Tuning an antibody Fv against a Lachnospiraceae ubiquitin-like domain

The target is a ubiquitin-like domain-containing protein from Lachnospiraceae: MIVLTICTEYNNGKIDVSVKPEQRIRDVLDILNDNSALTLEVPPEGISVRSWRQKTYVNPYLTFKQAGIRHGDRLTVM

The starting binder is an antibody Fv: VH: QITLKESGPTLVKPTQTLTLTCTFSGFSLSTRGIHASWIRQPPGKALEWLASIYERGQLSYNPSLKSRLTVTKDTSKNQVVLTMTNMDPVDTATYYCARIVNSAFDYWGQGTLVTVSS VL: DIQMTQSPSSLSTSVGDRVTITCRASQDISDGLAWYQQKPGKAPKLLIYDADSLQSGVASRFSGSGSGTDFTFTISSLQPEDVATYFCQQYYIPPRTFGQGTKLEIK

Here is the predicted structure of the unmutated complex.
């Protein structure tokens, strides 16, 4: 398990979540949206996800491990 | 080759509605990871963020101005439009559009001065 | 809203001098801060993002540092073309907010 902060820039949403490194980023975003923990306003496919530590966009179709996401990282959905 | 250009009226009377258009060149607004914002700068004062429109049409407004602002995007024209209602002389400012990539404003338009006066 | 306070408000110095401008945030904004240059009559230009990352195509004499609430922008050796107003901007917590600017002039 790794703990992340995930934010949505356009509606000031913020949540700390515990995820498994082998989960896909988009699948976690979809779960958070479906349970109203983080409102995406649009489906997660085709959205931009920024890693603050990496200072660039990451591919949301990857797992957290494949995308190089580490414990304590912050991701912003744009 | 990337340019942003604001267009619209330069003189507006109090209570009127301002409509400004930002036209983007050298890239498409439908490009993944590209978003847009409107910012203004009153003479001699700090820049003030007004609103952003994100890749999928998601909107964010400055809470202090939210009731007066509408932003739309037309990707077929490569344009973003700001509408601001009930203009007042204190709204006199240079209005900029800017591009968001990786959360920063990486390209700005040249700005257009809008004067609100009787 | 996060207030951004720049210091100094204006600065006059000589070509070749080291220039330092500071920006203080009213709350912790991590490294979510950018520095812009605005020359008279021109659009703002992004110089530094994420506190310390140099934007592509920007001269290496420009640099940024800091995290949390205190940030520094440095020009290692001032050039004549650097006459401009410089301002910081935070994008960590909406609404996005700007410093009031520092007007830089050459003696």
């Amino acid at each position: 398990m790794i703990v992340l902060t995930i934010c949505t820039e356009y509606n000031n949403g913020k949540i700390d979540v515990s995820v498994k490194p082998e989960q896909r980023i988009r699948d976690v975003l979809d779960i958070l949206n479906d349970n109203s923990a983080l409102t995406l306003e649009v489906p997660p496919e085709g959205i931009s996800v920024r890693s603050w530590r990496q200072k660039t966009y990451v591919n949301p179709y990857l797992t957290f491990k494949q995308a190089g996401i580490r414990h304590g990282d912050r991701l912003t959905v744009m | 080759q990337i340019t942003l250009k604001e267009s619209g009226p330069t003189l507006v009377k109090p209570t009127q509605t301002l409509t400004l258009t930002c036209t983007f060149s050298g890239f498409s607004l439908s490009t993944r990871g590209i978003h847009a914002s409107w910012i203004r700068q009153p003479p001699g004062k700090a820049l003030e963020w007004l609103a952003s429109i994100y890749e999928r049409g998601q909107l964010s407004y400055n809470p202090s101005l939210k009731s007066r602002l509408t932003v739309t995007k037309d990707t077929s024209k490569n344009q973003v439009v700001l509408t601001m209602t009930n203009m007042d002389p204190v709204d006199t400012a240079t209005y900029y559009c800017a591009r968001i990539v990786n959360s920063a404003f990486d390209y700005w338009g040249q700005g257009t001065l809008v004067t609100v006066s009787s | 809203d996060i207030q951004m306070t720049q210091s100094p408000s204006s600065l006059s110095t000589s070509v070749g001098d080291r220039v330092t401008i500071t920006c203080r945030a009213s709350q912790d904004i991590s490294d979510g801060l950018a520095w812009y240059q605005q020359k008279p009559g021109k659009a703002p230009k992004l110089l530094i993002y994420d506190a310390d990352s140099l934007q592509s195509g920007v001269a290496s004499r420009f640099s940024g540092s800091g995290s949390g609430t205190d940030f520094t922008f440095t020009i290692s050796s001032l050039q004549p073309e650097d006459v401009a107003t410089y301002f910081c901007q935070q994008y960590y917590i909406p609404p996005r907010t700007f410093g009031q600017g520092t007007k830089l002039e050459i003696k």

The site spans strands carrying target S48, R50, K55, Y57 and M78, and loops carrying acidic E9 and E41, aromatic Y10 and W52, and nonpolar V42. Binder residues are marked VH or VL, and numbering is sequential along each chain. All structures and outcomes here are computed, and none has been tested by experiment.

Each design is compared with the reference, the best design so far. At first that is the starting Fv, which cannot be placed on the target with confidence.

VL Y91W, in CDR-L3, leaves the predicted hold on the target looser than the reference's. Neither version has a reliable pose, so contacts cannot explain why the larger ring fares worse. The tyrosine stays.

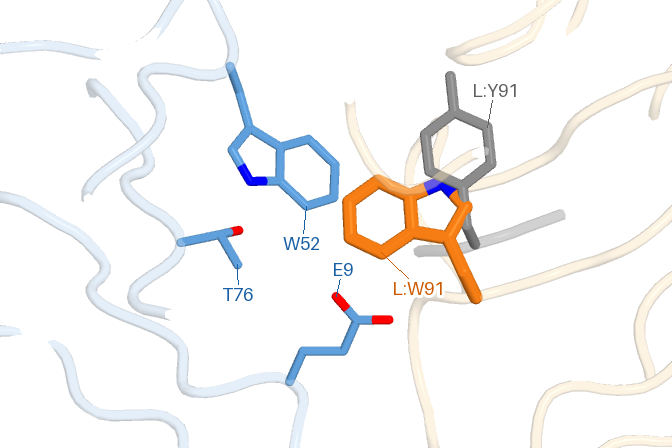
VL Y91W, with the old side chain in gray, the new in orange, and target E9, W52 and T76 in blue. Here and below, any dashes link polar atoms that lie close in one sampled model; a bond that most other predictions lack is treated as absent in the text.

VH V101Y, in CDR-H3, is predicted to make a far better binder. The Fv now takes a well-defined pose, with the new tyrosine against target Y57. An aromatic ring plausibly reaches a surface that the short valine cannot cover. This design becomes the reference.

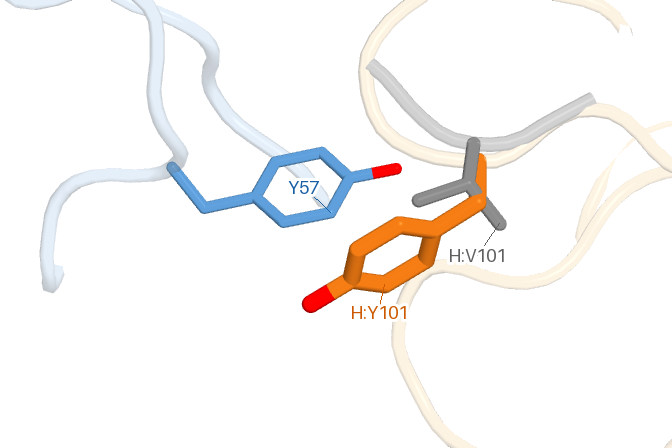
VH V101Y beside target Y57.

The VH S60T variant, altered in CDR-H2, is expected to associate less readily than the reference. Serine and threonine both rest against target Y10, and VH Y54 even gains a hydrogen bond to target E9. The contacts do not explain the decline, and serine stays.

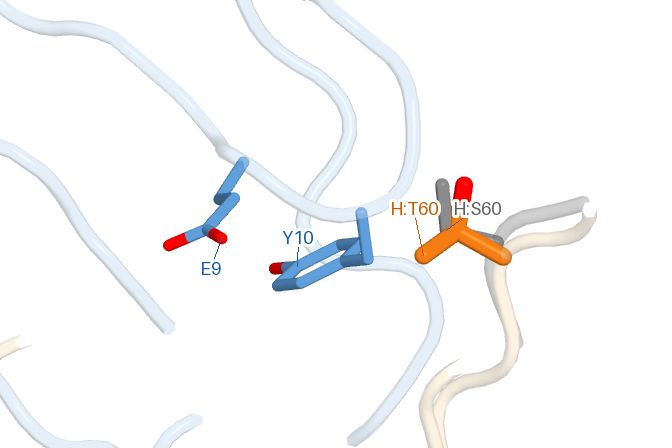
VH S60T with target E9 and Y10.

Introducing VH Y54L + S60V sharply lowers predicted affinity. In the reference, VH Y54 in CDR-H2 lies against target E9, Y10 and M78, while VH S60 also meets Y10. The double mutant has no dependable pose. Losing the broad ring may be responsible, but neither mutation is tested alone.

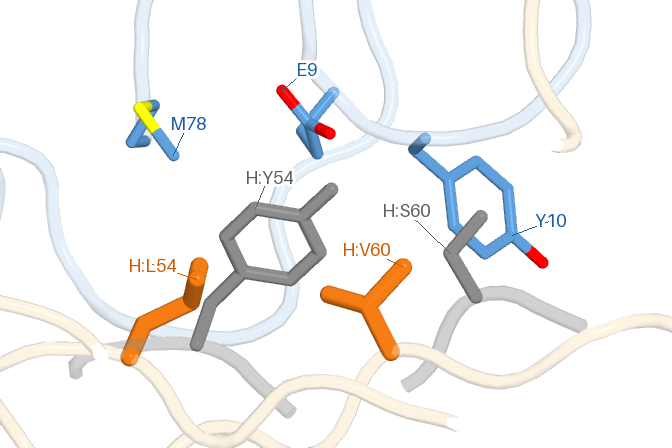
VH Y54L + S60V with target E9, Y10 and M78.

VH N102I + VL G32F leaves the modelled hold far looser, and the pose becomes uncertain. VH N102, in CDR-H3, hydrogen-bonds through its backbone to target R50 and Y57, and through its side chain to R50 and the backbone of target K55. Isoleucine cannot make those side-chain bonds. Phenylalanine also adds bulk in CDR-L1, where VL G32 only grazes target W52, so either mutation could be at fault.

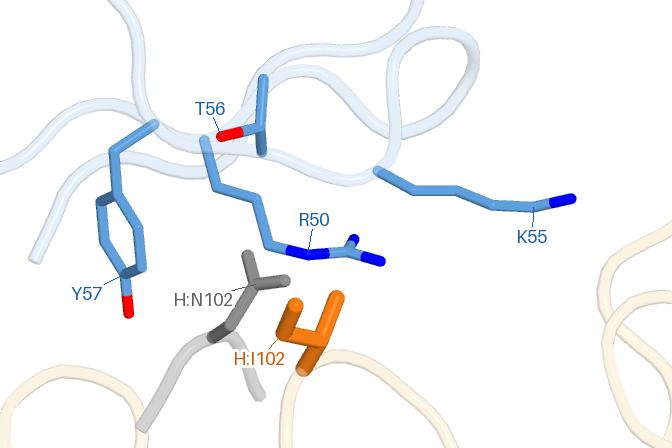
VH N102I with target R50, K55, T56 and Y57.

Against the reference, VL R96G is predicted to give a much poorer binder. This CDR-L3 arginine forms a salt bridge with target E9, whereas glycine makes no lasting contact. The charge pair appears important, though glycine may also make the loop more flexible.

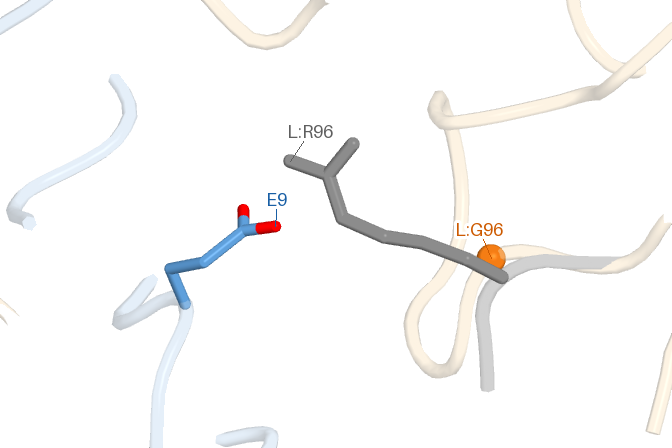
VL R96G with target E9.

The VH N102Q + VL S53N variant is expected to associate far less readily. No clear pose remains to support the bonds of VH N102, or the hydrogen bond from VL S53 in CDR-L2 to target K55. Glutamine keeps the amide but sets it one carbon farther out, which could spoil the geometry. Its effect cannot be separated from that of the VL mutation.

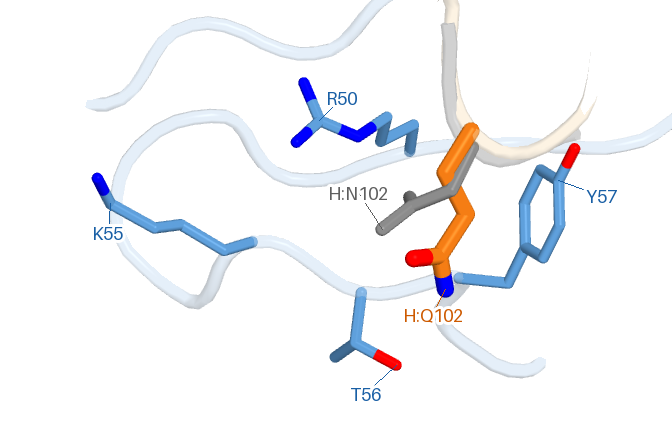
VH N102Q with target R50, K55, T56 and Y57.

Introducing VH R56K into CDR-H2 keeps predicted affinity about the same. Both side chains lie along target V42 and G46, suggesting that either long, basic residue can supply this packing. The bond from VH Y54 to target E9 appears again, but the reference keeps its arginine.

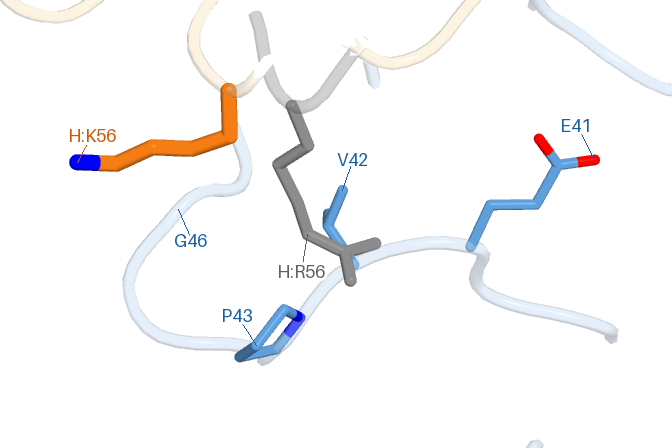
VH R56K with target E41, V42, P43 and G46.

VH G33V, in CDR-H1, loosens the predicted hold. The glycine backbone hydrogen-bonds to target Y57, while valine merely brushes target S48. Hydrogen bonds from VH E55 to target S48 and from the VH N102 side chain to target R50 also go, although VH Y54 gains its bond to target E9. The added bulk probably hinders a close approach.

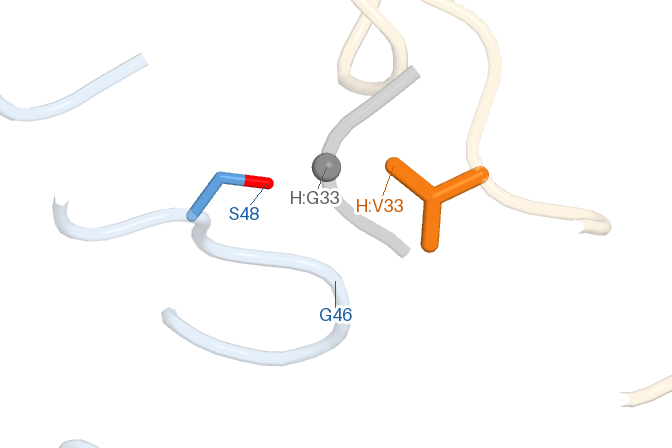
VH G33V near target G46 and S48, with the old binder laid onto the new pose.

VH Y54M + Q58H is predicted to make a poorer binder. Methionine keeps the packing against target E9 and M78 but loses Y10. Histidine keeps glutamine's contact with target Y10, and adds packing and a hydrogen bond to target E41. Those gains may fail to repay the lost tyrosine, though the pair leaves the cause open.

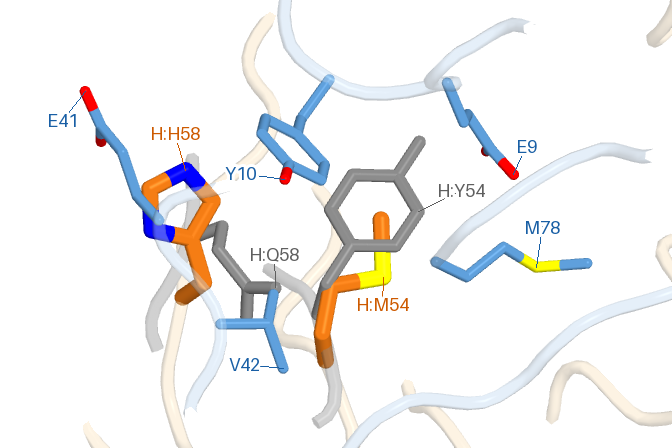
VH Y54M + Q58H with target E9, Y10, E41, V42 and M78.

The VH L59K + S103G variant is expected to associate more readily than the reference. VH position 59 only skims target Y10 with either side chain. In CDR-H3, glycine reduces serine's packing against target R50 to a light touch. VH Y54 gains its bond to target E9, but so it does in some poorer designs, and the contacts offer no clear explanation. Both mutations join VH V101Y in the new reference.

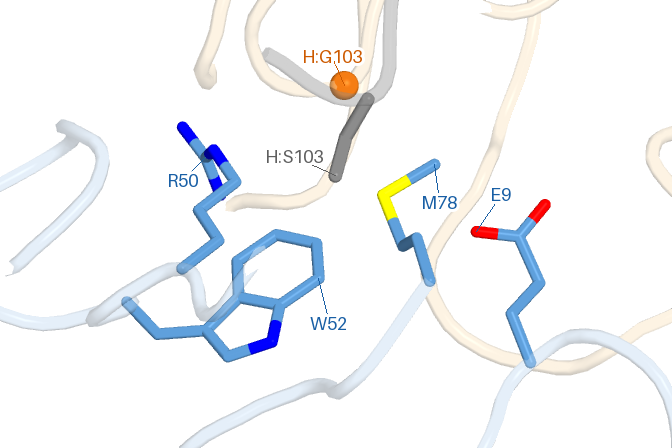
VH S103G with target E9, R50, W52 and M78.

Introducing VH Q58V raises predicted affinity. This CDR-H2 valine keeps the contacts with target Y10 and V42 and adds E41. Nearby, VH R56 gains packing and a hydrogen bond with target Y10, while VH E55 trades its bond to target S48 for contact with G46. The compact, nonpolar side chain seems to let the loop settle more snugly, and it is carried forward.

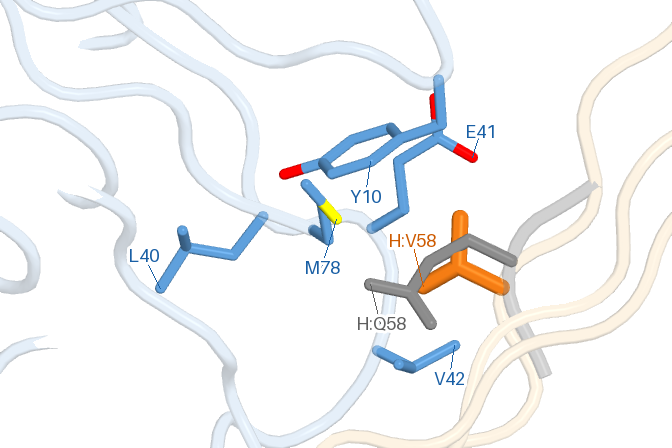
VH Q58V with target Y10, L40, E41, V42 and M78.

VH N102D leaves the computed hold far looser than that of the updated reference. Aspartate forms a salt bridge with target R50, but gives up asparagine's hydrogen-bond network with target R50, K55 and Y57. The pose shifts, breaking the bonds from VH G33 to target Y57 and from VH H35 to target S48 as others form. A likely reason is that aspartate lacks the amide NH2 needed to donate bonds to the target backbone.

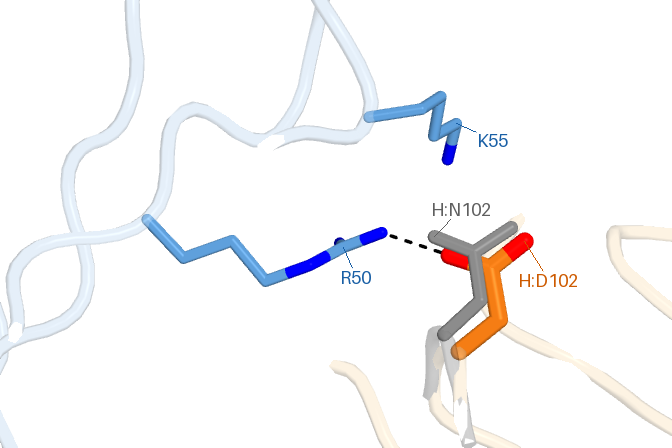
VH N102D near target R50 and K55, with the old binder laid onto the new pose.

Against the reference, VH Y54R is predicted to yield a far poorer binder. Tyrosine hydrogen-bonds to target E9 and fits against E9, Y10 and M78, whereas arginine retains only Y10. The Fv shifts, VH H35 leaves target S48 and M78 for Y10, and VH G33 loses its bond to target Y57. A positive charge appears to be no substitute for the ring, even near a glutamate.

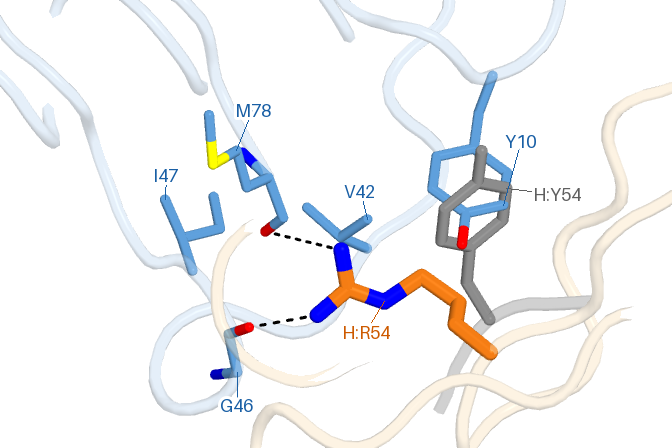
VH Y54R near target Y10, V42, G46, I47 and M78, with the old binder laid onto the new pose.

The VH Y54K variant is expected to associate far less readily. Lysine lies against target Y10 and E41 in a shifted pose. VH R32 gains a salt bridge with target E45, but VH G33 and H35 again lose their bonds to target Y57 and S48. This too suggests that the tyrosine helps set the orientation of the Fv.

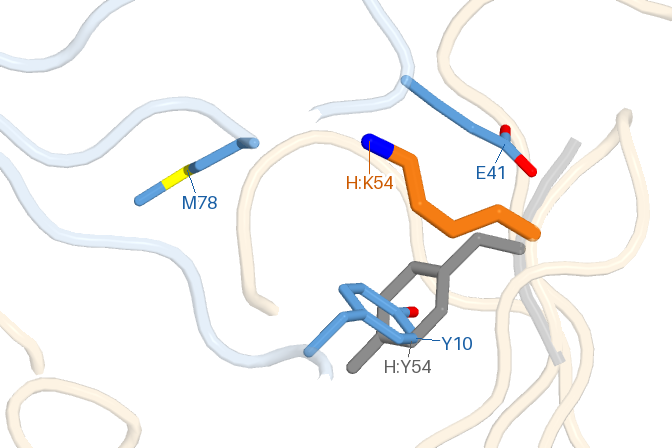
VH Y54K near target Y10, E41 and M78, with the old binder laid onto the new pose.

The best design overall carries VH Q58V + L59K + V101Y + S103G. It has a confidently modelled interface and is predicted to bind far better than the start.

Its sequence is: VH: QITLKESGPTLVKPTQTLTLTCTFSGFSLSTRGIHASWIRQPPGKALEWLASIYERGVKSYNPSLKSRLTVTKDTSKNQVVLTMTNMDPVDTATYYCARIYNGAFDYWGQGTLVTVSS VL: DIQMTQSPSSLSTSVGDRVTITCRASQDISDGLAWYQQKPGKAPKLLIYDADSLQSGVASRFSGSGSGTDFTFTISSLQPEDVATYFCQQYYIPPRTFGQGTKLEIK

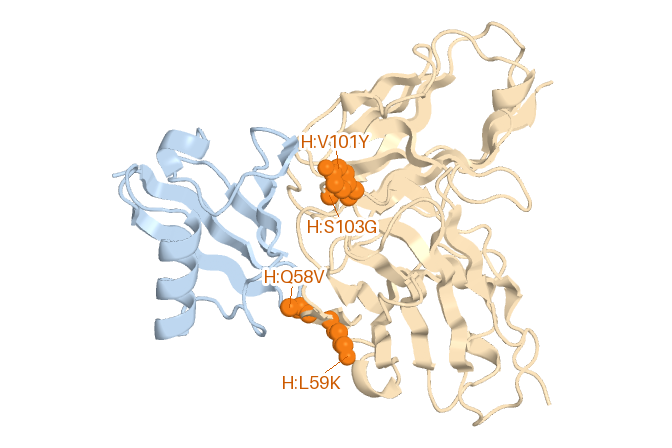
The final complex, with the target in pale blue, the binder in pale orange, and side chains that differ from the start as orange spheres.

Along the target's strands, the predictions favor a tyrosine at VH 101 against target Y57, a glycine at VH 33 whose backbone bonds to that same residue, and an asparagine at VH 102 bonding to target R50 and the nearby backbone. In the final model, VH H35 also meets target S48 and M78, while acidic VL D50 and D52 pair with target R50 and K55.

At the target's loops, they favor a tyrosine at VH 54 against target E9 and Y10, an arginine at VL 96 to pair with E9, a compact valine at VH 58, and a long, basic residue at VH 56 along target V42 and G46. Serine is preferred to threonine at VH 60, and tyrosine to tryptophan at VL 91, which ends up against target W52. VH K59 and G103 are supported only as a pair.

The predictions argue against adding bulk at VH 33, removing the VL 96 arginine, or putting a positive charge at VH 54 or a negative one at VH 102. On this surface, a new salt bridge does not appear to make up for lost shape and hydrogen-bond geometry.